Engineer: The target is a spore coat protein from Bacillales: MSSNKEESEHVLCGALVELKSFQDLLKDSPTKYFGNLLAKIVGTDTIPFFLITKTGDLLSLIDTDECFETNYFRVESIDREKCCTTISLLRPLDIEGNLCNSLCDVVRLEKSPTCKVVDLSSVCAIQPLDTKLLTRKIIIEPKW

The starting minibinder is: GKEIMLQLLNDAIKIAKKGLSKKDAKYYEKRIKKVMKKVRKDSDDPEIIQEMMDLIKESVLYSRDKFIERKLGIKPGQPLHLN

Predicted complex (target, then binder):
Amino acid sequence: MSSNKEESEHVLCGALVELKSFQDLLKDSPTKYFGNLLAKIVGTDTIPFFLITKTGDLLSLIDTDECFETNYFRVESIDREKCCTTISLLRPLDIEGNLCNSLCDVVRLEKSPTCKVVDLSSVCAIQPLDTKLLTRKIIIEPKW
Amino acid sequence: GKEIMLQLLNDAIKIAKKGLSKKDAKYYEKRIKKVMKKVRKDSDDPEIIQEMMDLIKESVLYSRDKFIERKLGIKPGQPLHLN
């Protein structure tokens, strides 16, 4: 029986779909020209998350064009049939506004235009970030 | 605008119903509807606007954490491990 791998990918895909669905409630409708007003009041339109690889490490992705590395991701789209997930990379910033790699120094996550398609077969866990741990010091600004 | 403020408050109710238990969603819905009444009466009062913004932020962030906990079966900040 090979269903355990397929069940694990379905669970992870389902978790990402749920995160996406909540993020979508913060988006403006297509008819609103002043987008992200709800997200601006809340201070975020993103549920940031880590992905944990089968070796137990946090997945780290690099944007060579903008020269940053990050463990922080936002779900952008999911193909439920193929369980292919597109994520965007979030810039981890310290209190001075500089890119940083230390979890203890991160006070803000900033959206980037960089998207990657993630191979979920190499992932064993998803870790959505705690609002209380991050919200006092971390503001995820909507674009605009 | 008054109509934008009422729409934001309605969005907060929708998010609360998505993320919270029936009991907690009713609690926030009642609080949000009280603010909606204040907005209908005087949408330009800065204290009412601030009350609205604070309640929306509180309700949406709490709903987010509870949505993660309830739908994914994990505490926020904990990994969802695959079997």

Analyst: Every structure and binding outcome here comes from computational prediction rather than measurement.

Engineer: What does I68W do? The binder's Ile68, in helix 3, rests against target Pro128.

Analyst: The variant ranks worse than the starting design. Tryptophan reaches target Leu19, Ile47, Phe49 and Ile126 as well, but binder Lys57 and Leu61 lose contacts. The bulky ring may shift the helix.

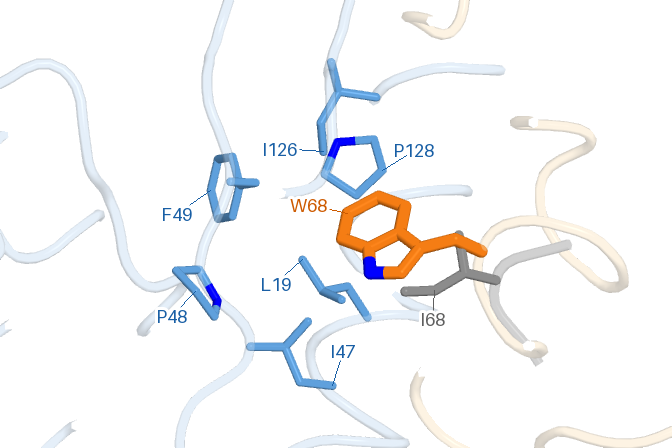
I68W near target Leu19, Ile47, Phe49 and Pro128, with the old side chain gray, the new one orange and target residues blue. Only one of the repeated predictions is pictured each time, with dashes for its possible hydrogen bonds; the text goes by what most predictions agree on, which may be fewer bonds.

Engineer: And P79I? Pro79, in the binder's C-terminal loop, touches target Ile52 and Gln127.

Analyst: Predicted binding is much stronger, and this becomes the incumbent. Isoleucine keeps both partners, while binder Leu82 gains target Val123, Ala125 and a backbone hydrogen bond to Ser8. The loop runs along a target strand, and replacing rigid proline with a strand-favoring residue probably helps it settle there.

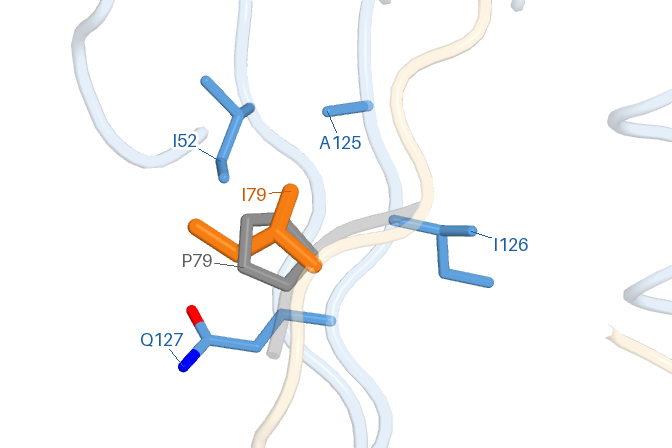
P79I beside target Ile52 and Gln127.

Engineer: What about G1S? The binder's Gly1 has no lasting contact with the target.

Analyst: It ranks about level with the incumbent, which stays. Serine finds no steady partner either.

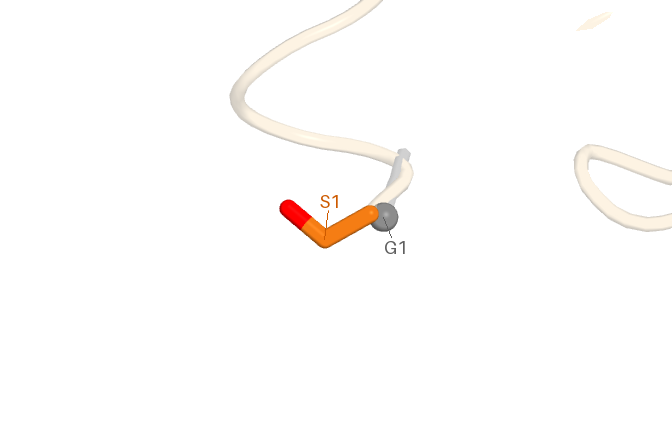
G1S, with no target residue near enough to show.

Engineer: How does L72R fare? Leu72, in binder helix 3, lies against target Ala15 and Glu18.

Analyst: It underperforms badly in silico. Arginine leaves both for target Pro128, forming no salt bridge with Glu18, and binder Ile74 and Gly77 lose their hold on Pro128. The long, charged side chain seems to abandon a snug contact and disturb the loop.

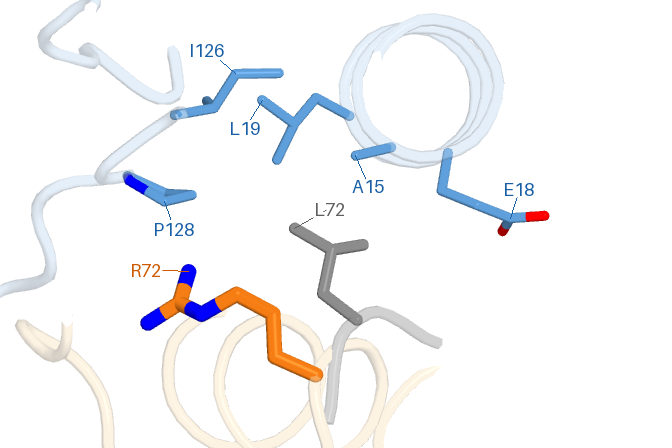
L72R near target Ala15, Glu18 and Pro128.

Engineer: Now G77N. The backbone of Gly77, in the binder's loop, hydrogen-bonds to target Gln127 and Pro128.

Analyst: Predicted binding is weaker. Asparagine keeps those bonds, adds one to the backbone of target Asp130, and touches Leu129 and Leu133. The contacts don't explain the decline, though the loop may need glycine's flexibility.

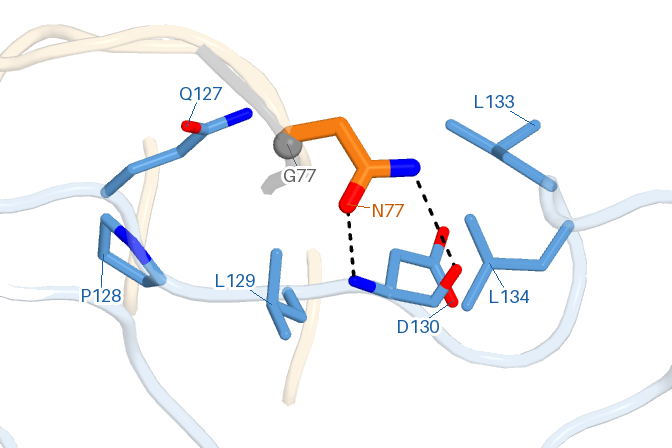
G77N alongside target Gln127, Pro128 and Asp130.

Engineer: And F67M, where binder Phe67 in helix 3 meets target Glu18 and Phe22?

Analyst: The ranking is essentially unchanged, so Phe67 stays. Methionine touches the same residues, suggesting that a flexible nonpolar chain can stand in for the ring.

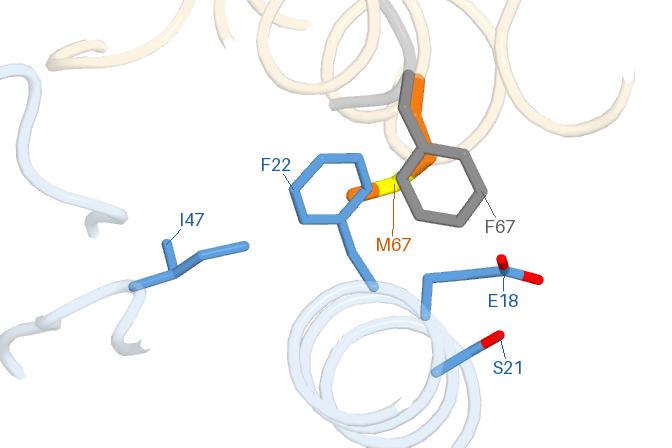
F67M against target Glu18 and Phe22.

Engineer: What happens with I79W? The incumbent's Ile79 sits against target Ile52 and Gln127.

Analyst: It performs comparably in silico and isn't kept. Tryptophan spreads farther, onto target Phe50, Leu51, Leu58, Ala125 and Ile126. There is apparently room for bulk, but covering more surface brings no advantage.

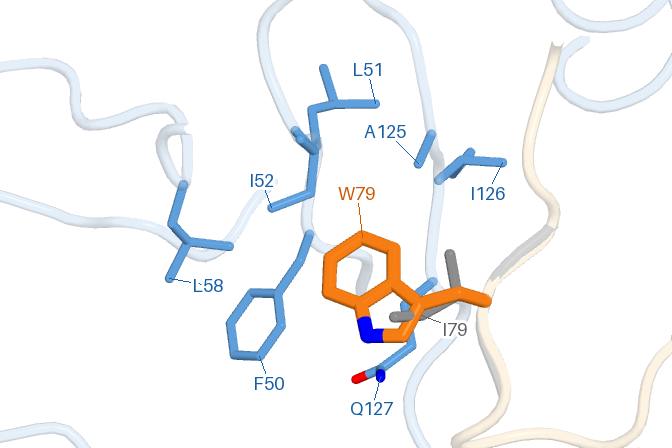
I79W near target Phe50, Ile52, Leu58 and Gln127.

Engineer: And I79S, replacing that same isoleucine against target Ile52 and Gln127?

Analyst: That ranks worse. Serine hydrogen-bonds to Gln127 but gives up Ile52, and binder Leu82 loses target Val123. The new bond probably cannot repay the lost nonpolar contact.

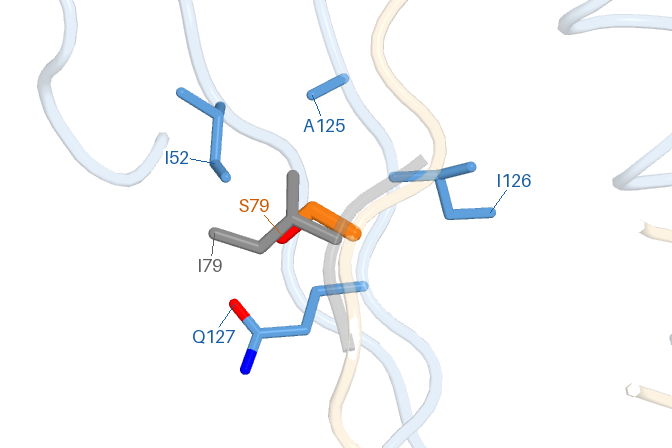
I79S beside target Ile52 and Gln127.

Engineer: Take L82A. Near the binder's C-terminus, Leu82 touches target Ser8, Val11, Leu12 and Val123 through Ala125, with backbone hydrogen bonds to Ser8 and Cys124.

Analyst: It outperforms the incumbent in silico and replaces it, carrying P79I along. Alanine retains contact with Ser8, Leu12 and Cys124, including the backbone bond to Cys124. Fewer contacts don't explain a gain, but leucine may have been crowded between the target's helix and strand.

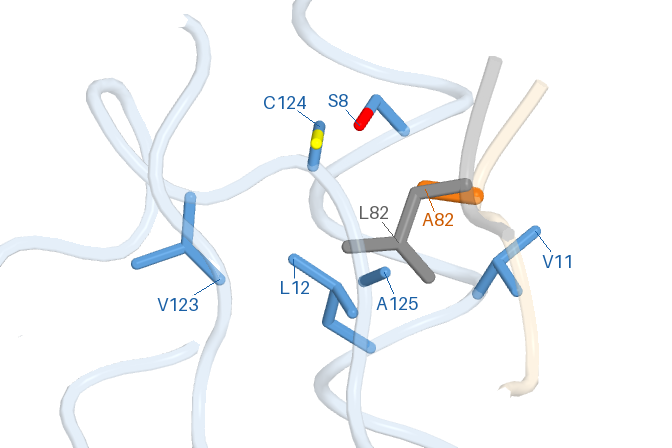
L82A among target Ser8, Val11, Leu12 and Cys124.

Engineer: What of R64M? Arg64, in binder helix 3, lies along target Phe22, Ile47 and Thr131, and hydrogen-bonds to Thr131.

Analyst: Predicted binding is about the same, so the incumbent stands. Methionine keeps Phe22 and Ile47 while losing Thr131. That suggests arginine's long hydrocarbon stem matters more than its charged tip.

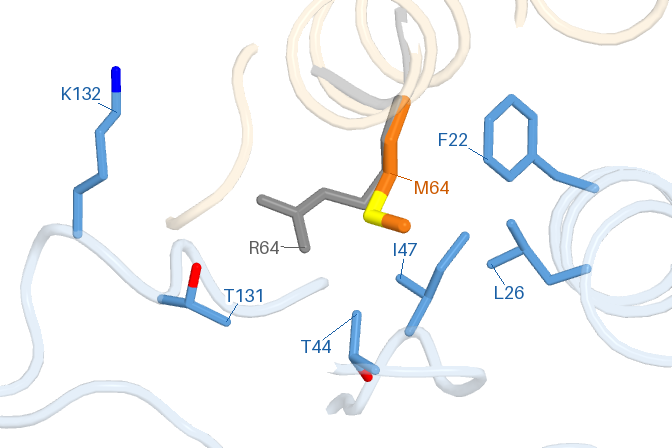
R64M near target Phe22, Ile47 and Thr131.

Engineer: How about I15M? Ile15, in binder helix 1, contacts target Phe22 and Leu25.

Analyst: The variant ranks worse. Methionine keeps both and adds target Leu26, so the contacts give no clear cause. Isoleucine's compact, less mobile shape may fit this patch better.

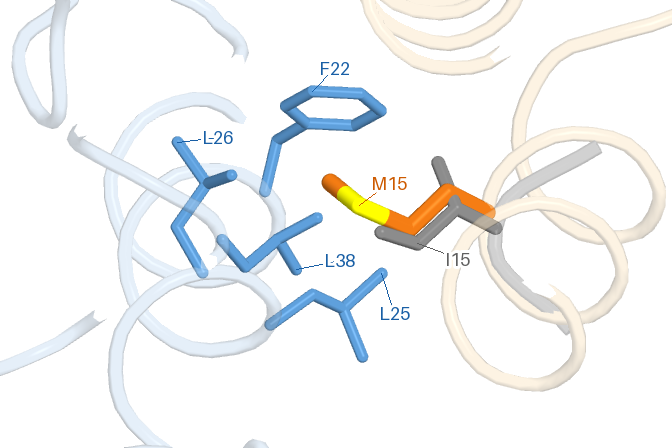
I15M by target Phe22, Leu25 and Leu26.

Engineer: And R64S, replacing the arginine that touches target Phe22, Ile47 and Thr131?

Analyst: Predicted binding weakens. Serine reaches only Phe22, and binder Pro76 loses target Asp130. Since methionine was tolerated without Thr131, the likely problem is a side chain too short to cover Ile47.

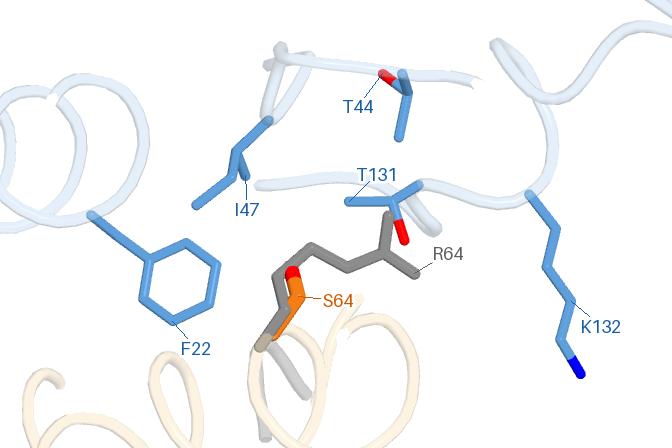
R64S near target Phe22, Ile47 and Thr131.

Engineer: What does I79T do to binder Ile79's contact with target Ile52 and Gln127?

Analyst: It ranks roughly even, and isoleucine stays. Threonine only grazes those residues, along with target Ala125 and Ile126. It shares isoleucine's branching near the backbone, so perhaps a preference for strand geometry, which tryptophan also has, separates these residues from serine and proline.

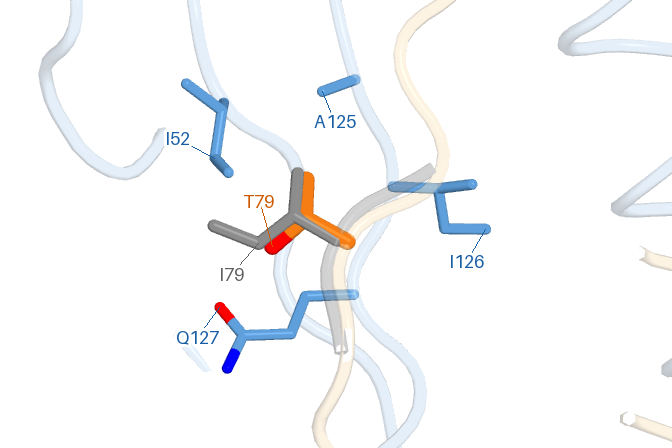
I79T alongside target Ile52, Ala125, Ile126 and Gln127.

Engineer: Consider I68L. In the incumbent, Ile68 nestles against target Ile47 and Pro128.

Analyst: It underperforms in silico. Leucine merely brushes target Leu19 and Ile47 and loses Pro128, while binder Arg64 loses its hydrogen bond to Thr131. Leucine is the same size as isoleucine, so shape appears to matter here.

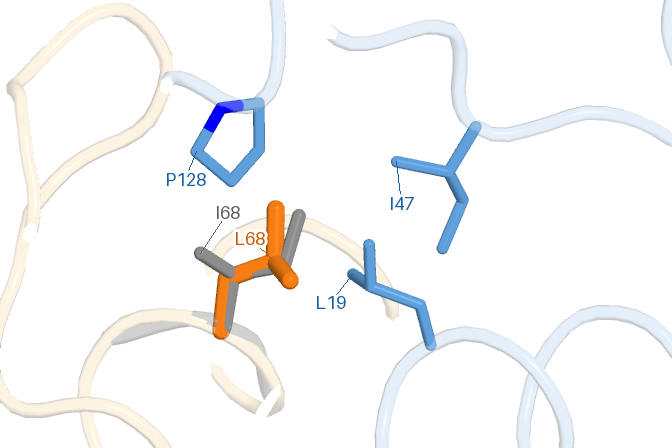
I68L near target Leu19, Ile47 and Pro128.

Engineer: And I68R, at that same spot against target Ile47 and Pro128?

Analyst: Predicted binding is far weaker. Arginine leaves both to form a salt bridge with target Asp130, while binder Pro76 loses Asp130 and Gly77 loses its bond to Gln127. It probably vacates a nonpolar site and unsettles the loop as well.

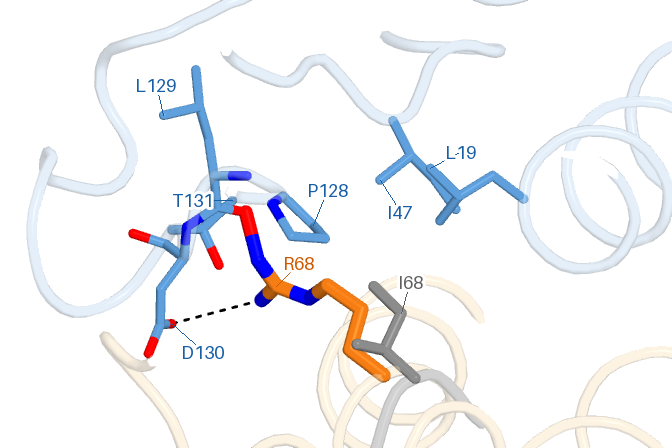
I68R near target Ile47, Pro128 and Asp130.

Engineer: What about V60K? Val60, in binder helix 3, touches target Val42.

Analyst: It ranks far worse. The prediction cannot place this binder reliably, so its contacts are unknown. A plausible cause is that lysine brings a charge into hydrophobic surroundings.

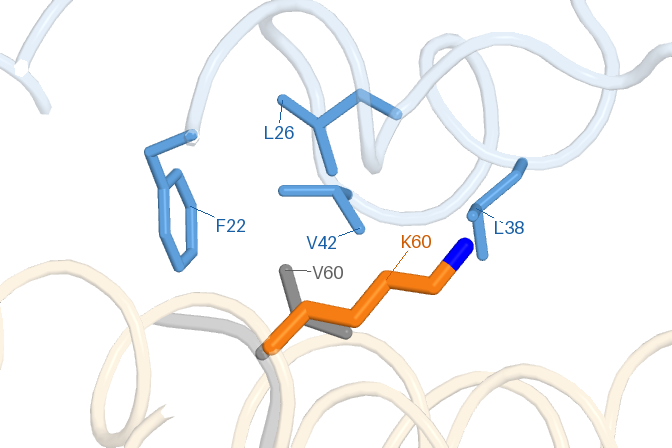
V60K overlaid on the earlier design's pose, near target Phe22, Leu26, Leu38 and Val42.

Engineer: Which design comes out best overall?

Analyst: P79I+L82A, which ranks far better than the start and has a confidently predicted interface: GKEIMLQLLNDAIKIAKKGLSKKDAKYYEKRIKKVMKKVRKDSDDPEIIQEMMDLIKESVLYSRDKFIERKLGIKPGQILHAN

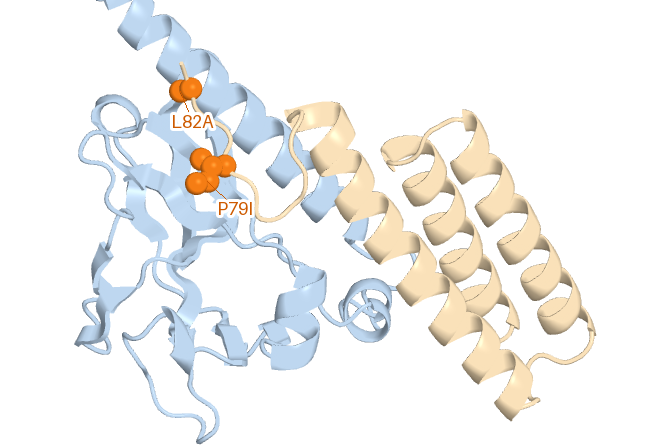
The final complex, with the target pale blue, the binder pale orange and side chains that differ from the start as orange spheres.

Engineer: So what does this target want from a binder?

Analyst: The predictions favor nonpolar helix faces combined with a loop that pairs with the target's strand. In binder helix 1, Leu8 covers target Leu37, Leu38 and Ile41, though it was never varied, and Ile15 suits Phe22 and Leu25 better than methionine does.

In helix 3, they favor valine at 60 against target Val42, isoleucine at 68 against Ile47 and Pro128, and leucine at 72 against Ala15. Position 64 needs enough length to span target Phe22 and Ile47, with charge optional, and 67 accepts phenylalanine or methionine.

In the loop, binder Gly77, Leu80 and Ala82 make backbone hydrogen bonds to target Pro128, Ile126 and Cys124, respectively. The favored choices are glycine at 77, isoleucine, threonine or tryptophan at 79, and small alanine at 82.

The predictions argue against long, positively charged side chains at 60, 68 and 72, serine at 64, and proline or serine at 79. Extra contacts alone are a poor guide, since Trp68, Asn77 and Met15 each touch more of the target yet rank worse.